Engineering a nanobody against an endonuclease from Candidatus Magasanikbacteria

The target endonuclease sequence: MRGYLYLIRSYNCKRPYLGSCFDVEKRIKEHNCGKNKSTKGKGPWLLDKCWVFDDIVKARKAEYTIKKMKIKLSAEFIEKLVERPE

The starting nanobody, which like the target is numbered sequentially along its chain: QVQLQESGGGSVQAGGSLKLSCAASGRNFRINSMGWFRQAPGQDREFVATILRSGRTFYADSVKGRFTISRDNAKNTGYLQMNSLKPEDTAVYYCAAIVSYEDDPGDKNLYWGQGTQVTVSS

Predicted complex (target, then binder):
Amino acid sequence: MRGYLYLIRSYNCKRPYLGSCFDVEKRIKEHNCGKNKSTKGKGPWLLDKCWVFDDIVKARKAEYTIKKMKIKLSAEFIEKLVERPE
Amino acid sequence: QVQLQESGGGSVQAGGSLKLSCAASGRNFRINSMGWFRQAPGQDREFVATILRSGRTFYADSVKGRFTISRDNAKNTGYLQMNSLKPEDTAVYYCAAIVSYEDDPGDKNLYWGQGTQVTVSS
């Protein structure tokens, strides 16, 4: 059961959003329809990159670990940490 | 520094087709992803489609099966083929891109085009 880590960006928000999910298409729609508390009202959001994991637990652990580093998020920096881009 | 220019909009009858193009220009950049959004009068911009550098695509449910996003990395150009158009597809269509700069790796931005009108008549 695959999981995904994804990075999205918006013109209306300088800070990108990092998340994890089972279904990237559905999650992008939710962000752009205002169904996520952290991104509501800050759209529209465009997918920068996503990374596939063997399961969702690994994707959520990666999300948590990267968010705790308190670093500037970029697709290139995240790719170096996870090494499995989609 | 990157500029996006849409083209290919216009008026068609319901059931018709249009192909939009989005040409990116600038110096020393690479496109990570490109996407299309649309805005009907009195509405917020709505996500339509995204294509990653790898070629992987994502679509809004309302256009899946009718619209196809593609890109030509050598030309820094993205495309949106719109088939089986409906009056509900009437909107200004905006191209968007996320780019990486070789000489400024810390400055990533989403750039927007000026928009191109698509009008679908009953």
């Amino acid at each position: 059961m695959r999981g995904y880590l994804y990075l999205i960006r918006s013109y209306n928000c300088k800070r990108p959003y990092l998340g994890s999910c089972f279904d990237v298409e559905k999650r992008i729609k939710e962000h752009n329809c205002g169904k996520n508390k952290s991104t509501k009202g800050k759209g529209p959001w465009l997918l920068d990159k996503c990374w596939v994991f063997d399961d969702i637990v690994k994707a959520r652990k990666a999300e948590y670990t990267i968010k705790k580093m308190k670093i500037k998020l970029s697709a290139e920096f995240i790719e170096k940490l996870v090494e499995r881009p989609e | 520094q990157v500029q996006l220019q849409e083209s290919g909009g216009g008026s068609v009858q319901a059931g018709g087709s249009l192909k939009l193009s989005c040409a990116a220009s600038g110096r020393n950049f690479r496109i990570n992803s490109m996407g299309w959004f649309r805005q009907a009068p009195g509405q917020d911009r709505e996500f339509v489609a995204t294509i990653l550098r790898s070629g992987r695509t994502f679509y809004a449910d309302s256009v899946k099966g009718r619209f196809t996003i593609s890109r030509d990395n050598a030309k820094n150009t993205g495309y949106l083929q719109m088939n089986s158009l409906k009056p509900e597809d009437t909107a200004v269509y905006y191209c968007a891109a996320i780019v990486s700069y070789e000489d400024d790796p810390g400055d990533k931005n989403l750039y927007w085009g000026q928009g191109t009108q698509v009008t679908v008549s009953s």

All structures and binding changes here are computed predictions, not measurements.

1. Following N109->L in the binder's CDR3, predicted affinity for the target decreases relative to the starting design. N109 has no consistent contact with the target, yet the leucine mutant cannot be placed on it with confidence. The contacts do not explain this, though a residue outside the interface may still help to shape its loop. The starting design is kept.

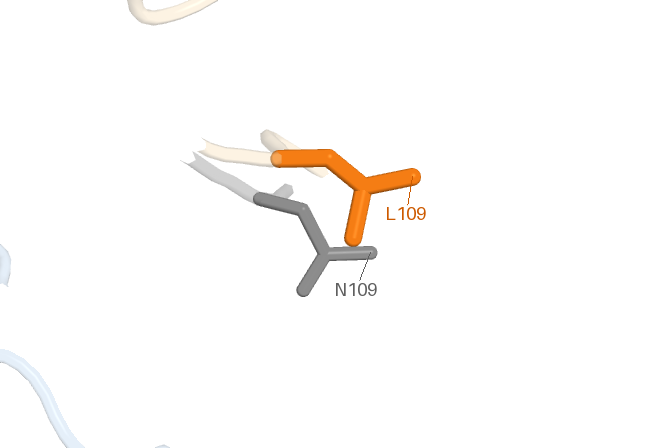
Binder replacement N109->L, with no target residue close enough to draw; in the close-ups, old side chains are gray, new ones orange and target residues blue. These views use one predicted model apiece and draw its polar contacts as dashes; the text goes by what most predictions agree on, which may be fewer bonds.

2. Introduced together into CDR3, I98->Y and G106->S give a predicted affinity that is severely compromised. In the starting design, binder I98 rests against target strand residues R9, L46 and D48, and the backbone of G106 hydrogen-bonds to target K72. The mutant has no reliable docked structure. Tyrosine may be too large for the isoleucine's place, or serine may restrict a bend that glycine allows; the pair cannot distinguish these causes. Neither replacement is kept.

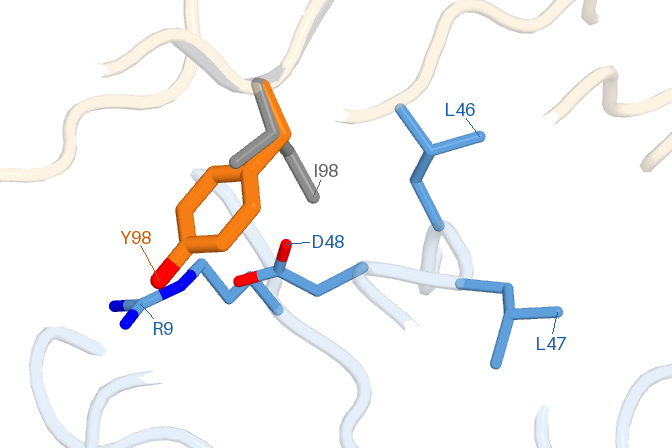
I98->Y, laid onto the earlier design's pose, with target R9, L46, L47 and D48.

3. The predicted effect on affinity of P105->N with K108->R, both in CDR3, is beneficial. Binder position 105 makes no lasting target contact as either residue. K108 lies against target R9 and forms a salt bridge with E76. R108 retains these interactions, reaches target A75 and D48, and adds a salt bridge to D48, while binder N32 gives up its hydrogen bond to that aspartate. Arginine's broad guanidinium group can engage more than one carboxylate, which makes it the likelier source of the gain, although removing a proline may also help the loop. This mutant becomes the best design so far.

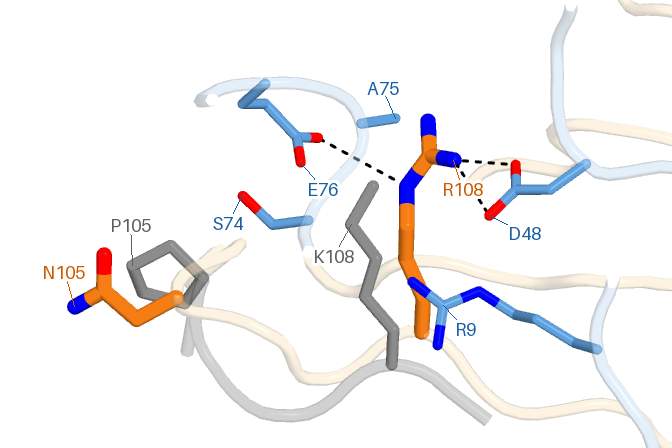
K108->R and P105->N with target R9, D48, S74, A75 and E76.

4. With F58->Y in CDR2, the binder is predicted to underperform the best design so far. Both rings sit against V24, E25 and I28 of a target helix and L47 of a strand, so the contacts alone do not account for the decline. One possibility is that this largely nonpolar patch offers the added hydroxyl no partner to replace the water it loses. F58 stays.

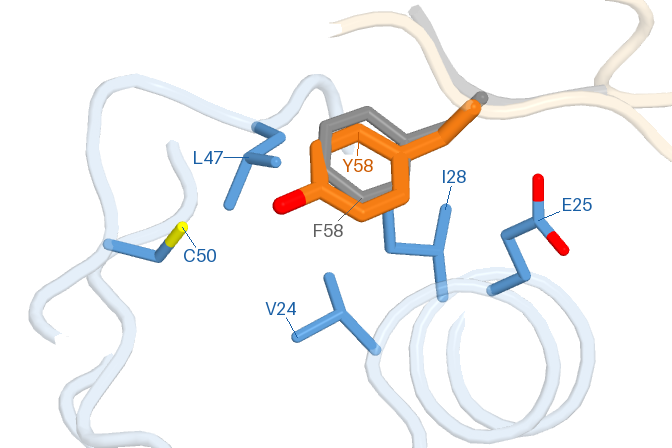
F58->Y with target V24, E25, I28, L47 and C50.

5. Carrying L52->S in CDR2 and I98->E in CDR3, the binder is expected to hold the target much more loosely. Before the change, binder L52 touches target L47, and I98 lies on R9, L46 and D48; afterward, the binding mode is uncertain. Serine offers little nonpolar surface. Glutamate might pair with target R9, but it would also bring negative charge next to D48 and the hydrophobic L46. Either replacement could be responsible, and both are discarded.

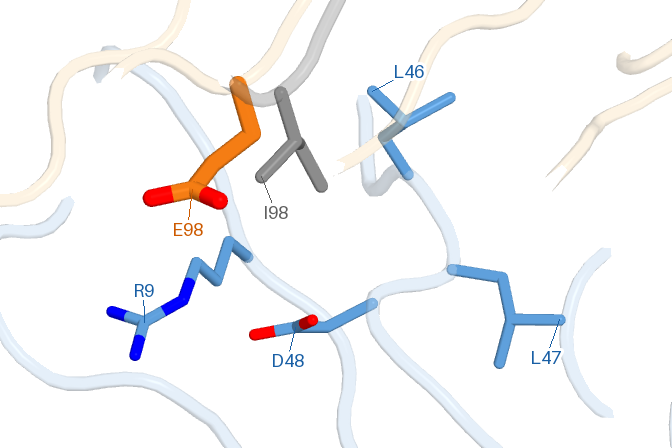
I98->E with target R9, L46, L47 and D48.

6. The CDR3 pair G106->D and R108->Y counts as a heavy loss for predicted binding. Binder G106 only grazes target K72, whereas R108 contacts R9 and A75 and forms salt bridges with D48 and E76. No dependable complex emerges for the mutant. Tyrosine cannot form those salt bridges, so their removal is a plausible cause, although this pair alone does not clear the aspartate. The best design so far is unchanged.

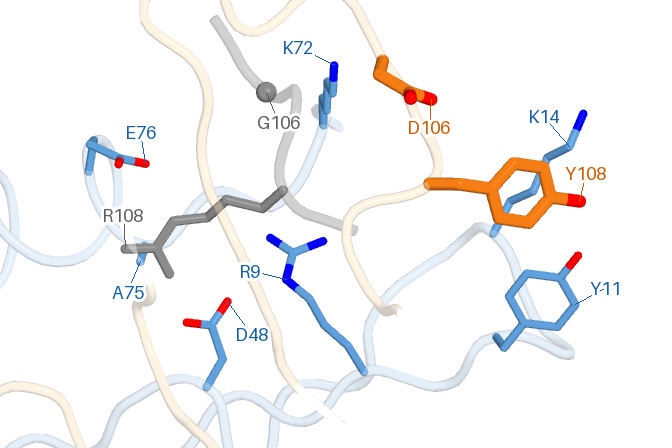
R108->Y and G106->D, laid onto the earlier design's pose, with target R9, Y11, K14, D48, K72, A75 and E76.

7. Following S54->H in CDR2 and G106->D in CDR3, predicted affinity increases over the best design so far. Binder S54 brushes target E86, and H54 has no regular contact. D106 exchanges glycine's marginal contact with target K72 for packing and a hydrogen bond with S74, just ahead of the helix containing A75 and E76. A short hydrogen-bond acceptor suits the start of a helix, so the aspartate probably contributes, though its effect is not isolated. Its presence here also points to R108->Y as the main problem in mutant 6. Both replacements are carried forward.

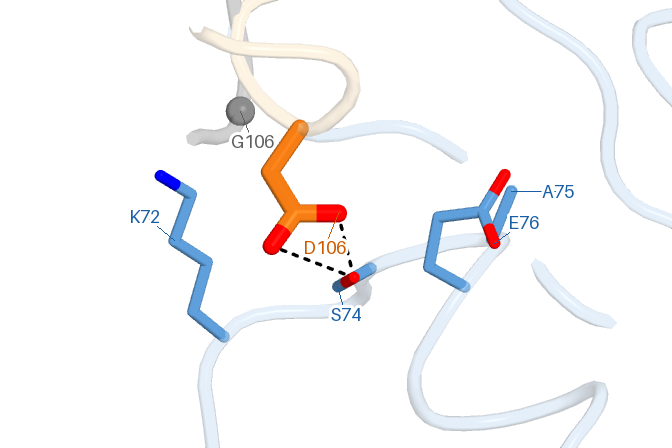
G106->D with target K72, S74, A75 and E76.

8. Introduced alone into CDR3, L110->W gives a modelled affinity that is greatly compromised. Binder L110 fits against target S10 and L46, but with tryptophan there is no trustworthy placement on the target. Both side chains are hydrophobic, so the likely difficulty is the size and shape of the rigid indole. L110 is retained.

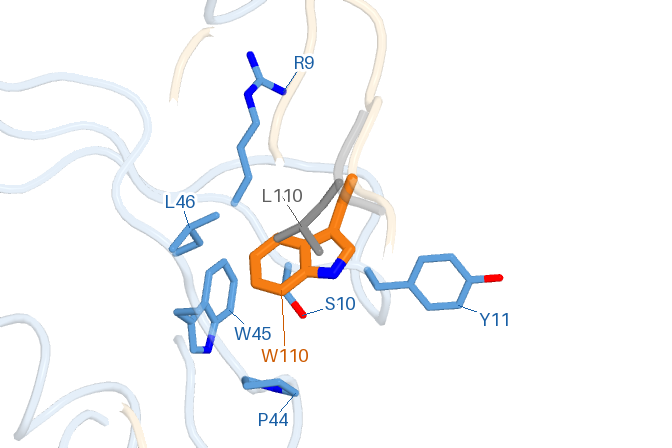
L110->W with target R9, S10, Y11, P44, W45 and L46.

9. The expected effect on affinity of R56->Y in CDR2 with I98->W in CDR3 is strongly detrimental. Binder R56 makes only glancing contact with target Y4 and C50, while I98 still sits on R9, L46 and D48. The mutant's position on the target is unresolved. As in mutant 2, a large aromatic group at 98 may crowd the strands, but a cost from losing R56 cannot be excluded. Neither replacement is adopted.

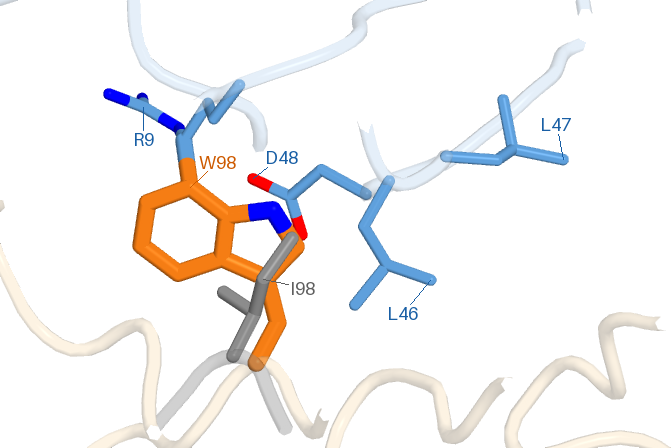
I98->W with target R9, L46, L47 and D48.

10. With H54->D in CDR2 and Y101->R in CDR3, the binder is predicted to outperform the best design so far. Neither position contacts the target consistently, before or after. The visible change lies nearby, where binder R56 gains a hydrogen bond to the backbone of target C50. D54 might help to orient that arginine, but the contacts do not reveal which replacement matters. Both are carried forward.

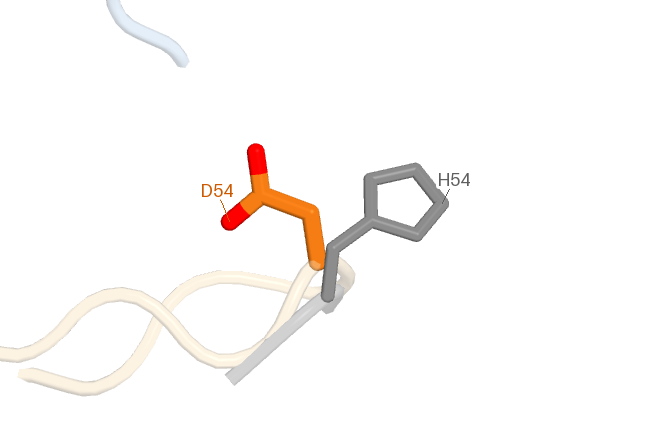
H54->D, with no target residue near enough to be drawn.

11. Carrying Y59->F in CDR2, the binder is expected to bind about as tightly as the best design so far. Binder residue 59 hydrogen-bonds to target E25 through its backbone, and phenylalanine preserves that bond. The tyrosine hydroxyl therefore appears dispensable. With no gain from the change, Y59 stays.

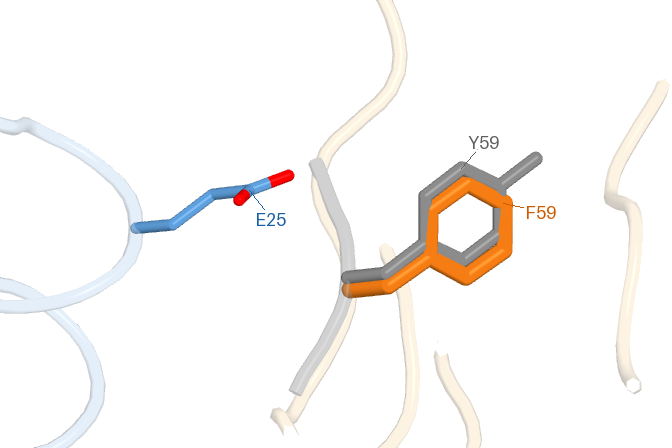
Y59->F with target E25.

12. T50->V in CDR2 counts as a win for predicted binding. Binder T50 touches target L47, while V50 touches both L46 and L47; elsewhere, binder framework residue F47 loses contact with target N32. Valine has nearly the shape of threonine, with a methyl group in place of the hydroxyl. The gain probably comes from presenting a wholly nonpolar surface to the leucines without adding bulk. This mutant becomes the best design so far.

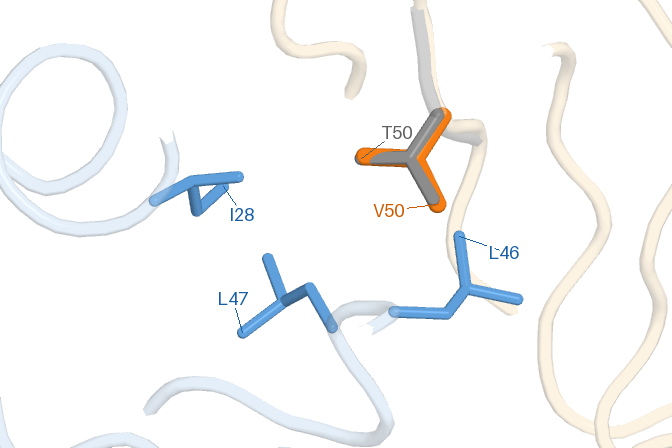
T50->V with target I28, L46 and L47.

13. Following F58->H in CDR2, predicted affinity decreases relative to the best design so far. Histidine meets the same target residues as phenylalanine, now V24, E25 and L47. Farther off, binder R108 loses its contact with target A75, although it also moves away from the like charge of K49. Together with mutant 4, this suggests that the patch prefers a ring without polar atoms. F58 is again retained.

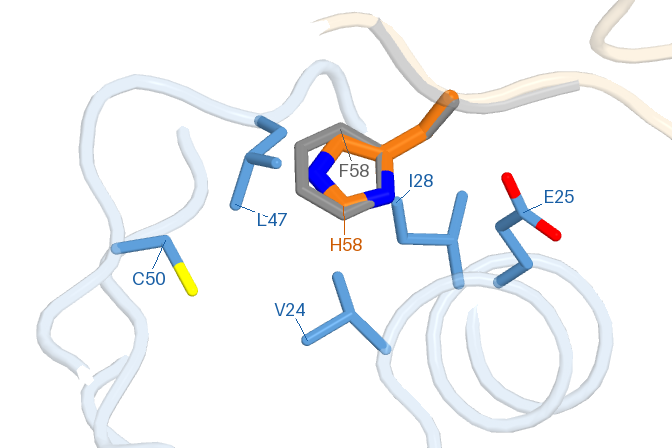
F58->H with target V24, E25, I28, L47 and C50.

14. Introduced together into CDR3, N105->D and L110->K give a computed affinity that is badly compromised. Binder N105 lightly touches target E76, whereas D105 has no stable contact. K110 leaves target L46 and lies along R9, S10 and Y11, and binder R108 loses contact with A75. Giving up leucine-to-leucine packing while placing a positive charge near R9 is a likely cost, and D105 may also be repelled by E76. Both replacements are discarded.

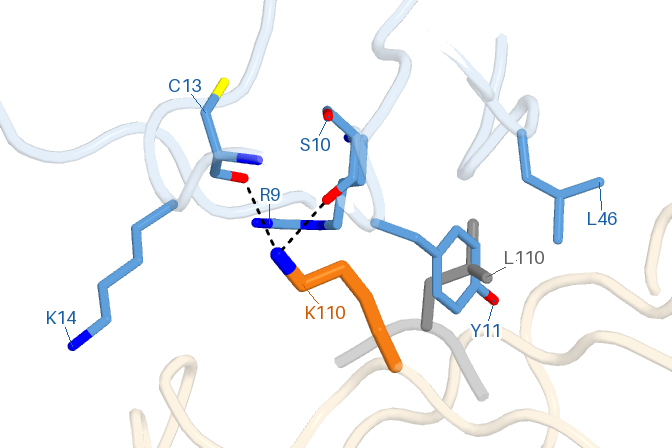
L110->K with target R9, S10, Y11, C13, K14 and L46.

15. The predicted effect on affinity of L52->Y in CDR2 with I98->H in CDR3 is sharply detrimental. Binder L52 covers target L47, and I98 covers R9, L46 and D48, but the mutant yields no convincing bound arrangement. Flat, partly polar rings may fit poorly where branched aliphatic chains sit. All the I98 mutants so far fare much worse, which suggests a need for isoleucine's shape and hydrophobicity, although each carries a second replacement. L52 and I98 stay.

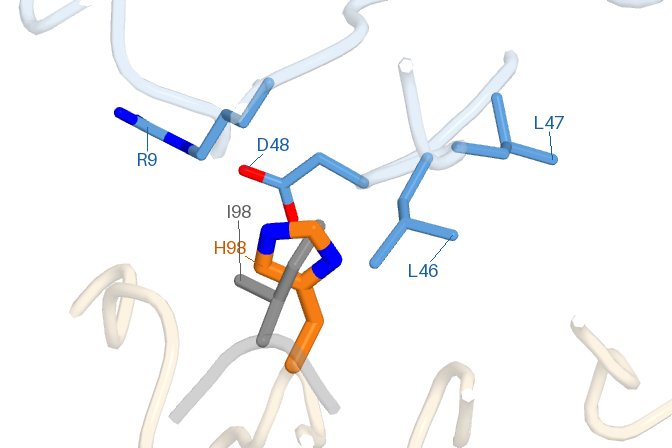
I98->H with target R9, L46, L47 and D48.

16. With R56->L and F58->I in CDR2, the binder is predicted to underperform the best design so far by a wide margin. L56 still touches target C50 but cannot make arginine's hydrogen bond to its backbone. I58 keeps target V24 and E25 but no longer reaches L47. Binder Y59 also loses its backbone hydrogen bond to E25, while L52 gains contact with target K49. Hydrophobicity alone seems insufficient to replace the ring's reach and the arginine's hydrogen bond, though their separate costs are unknown. Neither replacement is kept.

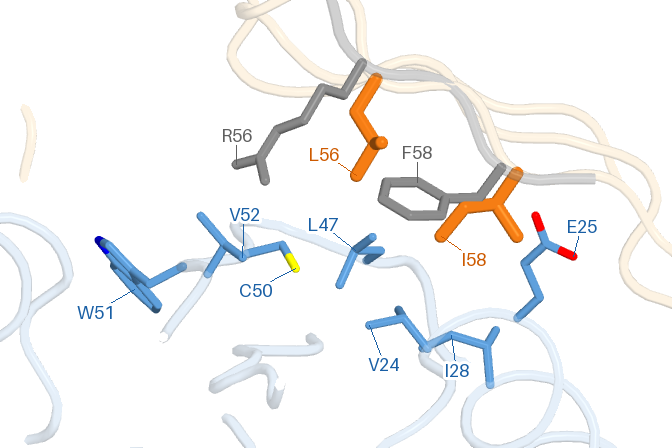
F58->I and R56->L with target V24, E25, I28, L47, C50, W51 and V52.

The best design overall is mutant 12, which carries T50->V, S54->D (by way of histidine), Y101->R, P105->N, G106->D and K108->R. Its interface is confidently modelled, and its predicted binding is far better than that of the starting design.

Its sequence is: QVQLQESGGGSVQAGGSLKLSCAASGRNFRINSMGWFRQAPGQDREFVAVILRDGRTFYADSVKGRFTISRDNAKNTGYLQMNSLKPEDTAVYYCAAIVSREDDNDDRNLYWGQGTQVTVSS

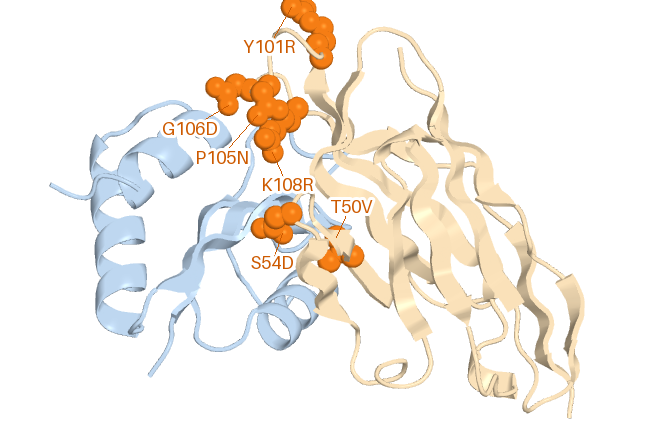
The final complex, with the target pale blue, the binder pale orange and the side chains that differ from the start as orange spheres.

Against this target, the predictions favor closely fitted nonpolar side chains around target L46 and L47: valine at binder position 50, leucine at 52 and 110, and isoleucine at 98. Phenylalanine is preferred at 58, where it spans target V24, E25 and L47. Binder framework residues F37, R45 and W112 gather around target P44 and F47 meets I28, while S33 hydrogen-bonds to the backbone of L47 and K64 pairs with E25; these positions remain untested.

Around this core, the predictions favor specific polar partners, although the evidence comes from paired replacements. Binder R108 forms a salt bridge with target D48, and R56 hydrogen-bonds to the backbone of C50. Binder D106 hydrogen-bonds to target S74 and, in the final model, to the backbone of A75 and E76, despite the nearby negative charge of E76. Position 59 works through its backbone and accepts tyrosine or phenylalanine.

The predictions disfavor polar rings at binder position 58, tryptophan at 110 and leucine at 109. Less certainly, they argue against aromatic or charged residues at 98, serine or tyrosine at 52, lysine at 110, and giving up the arginine at 56 or 108.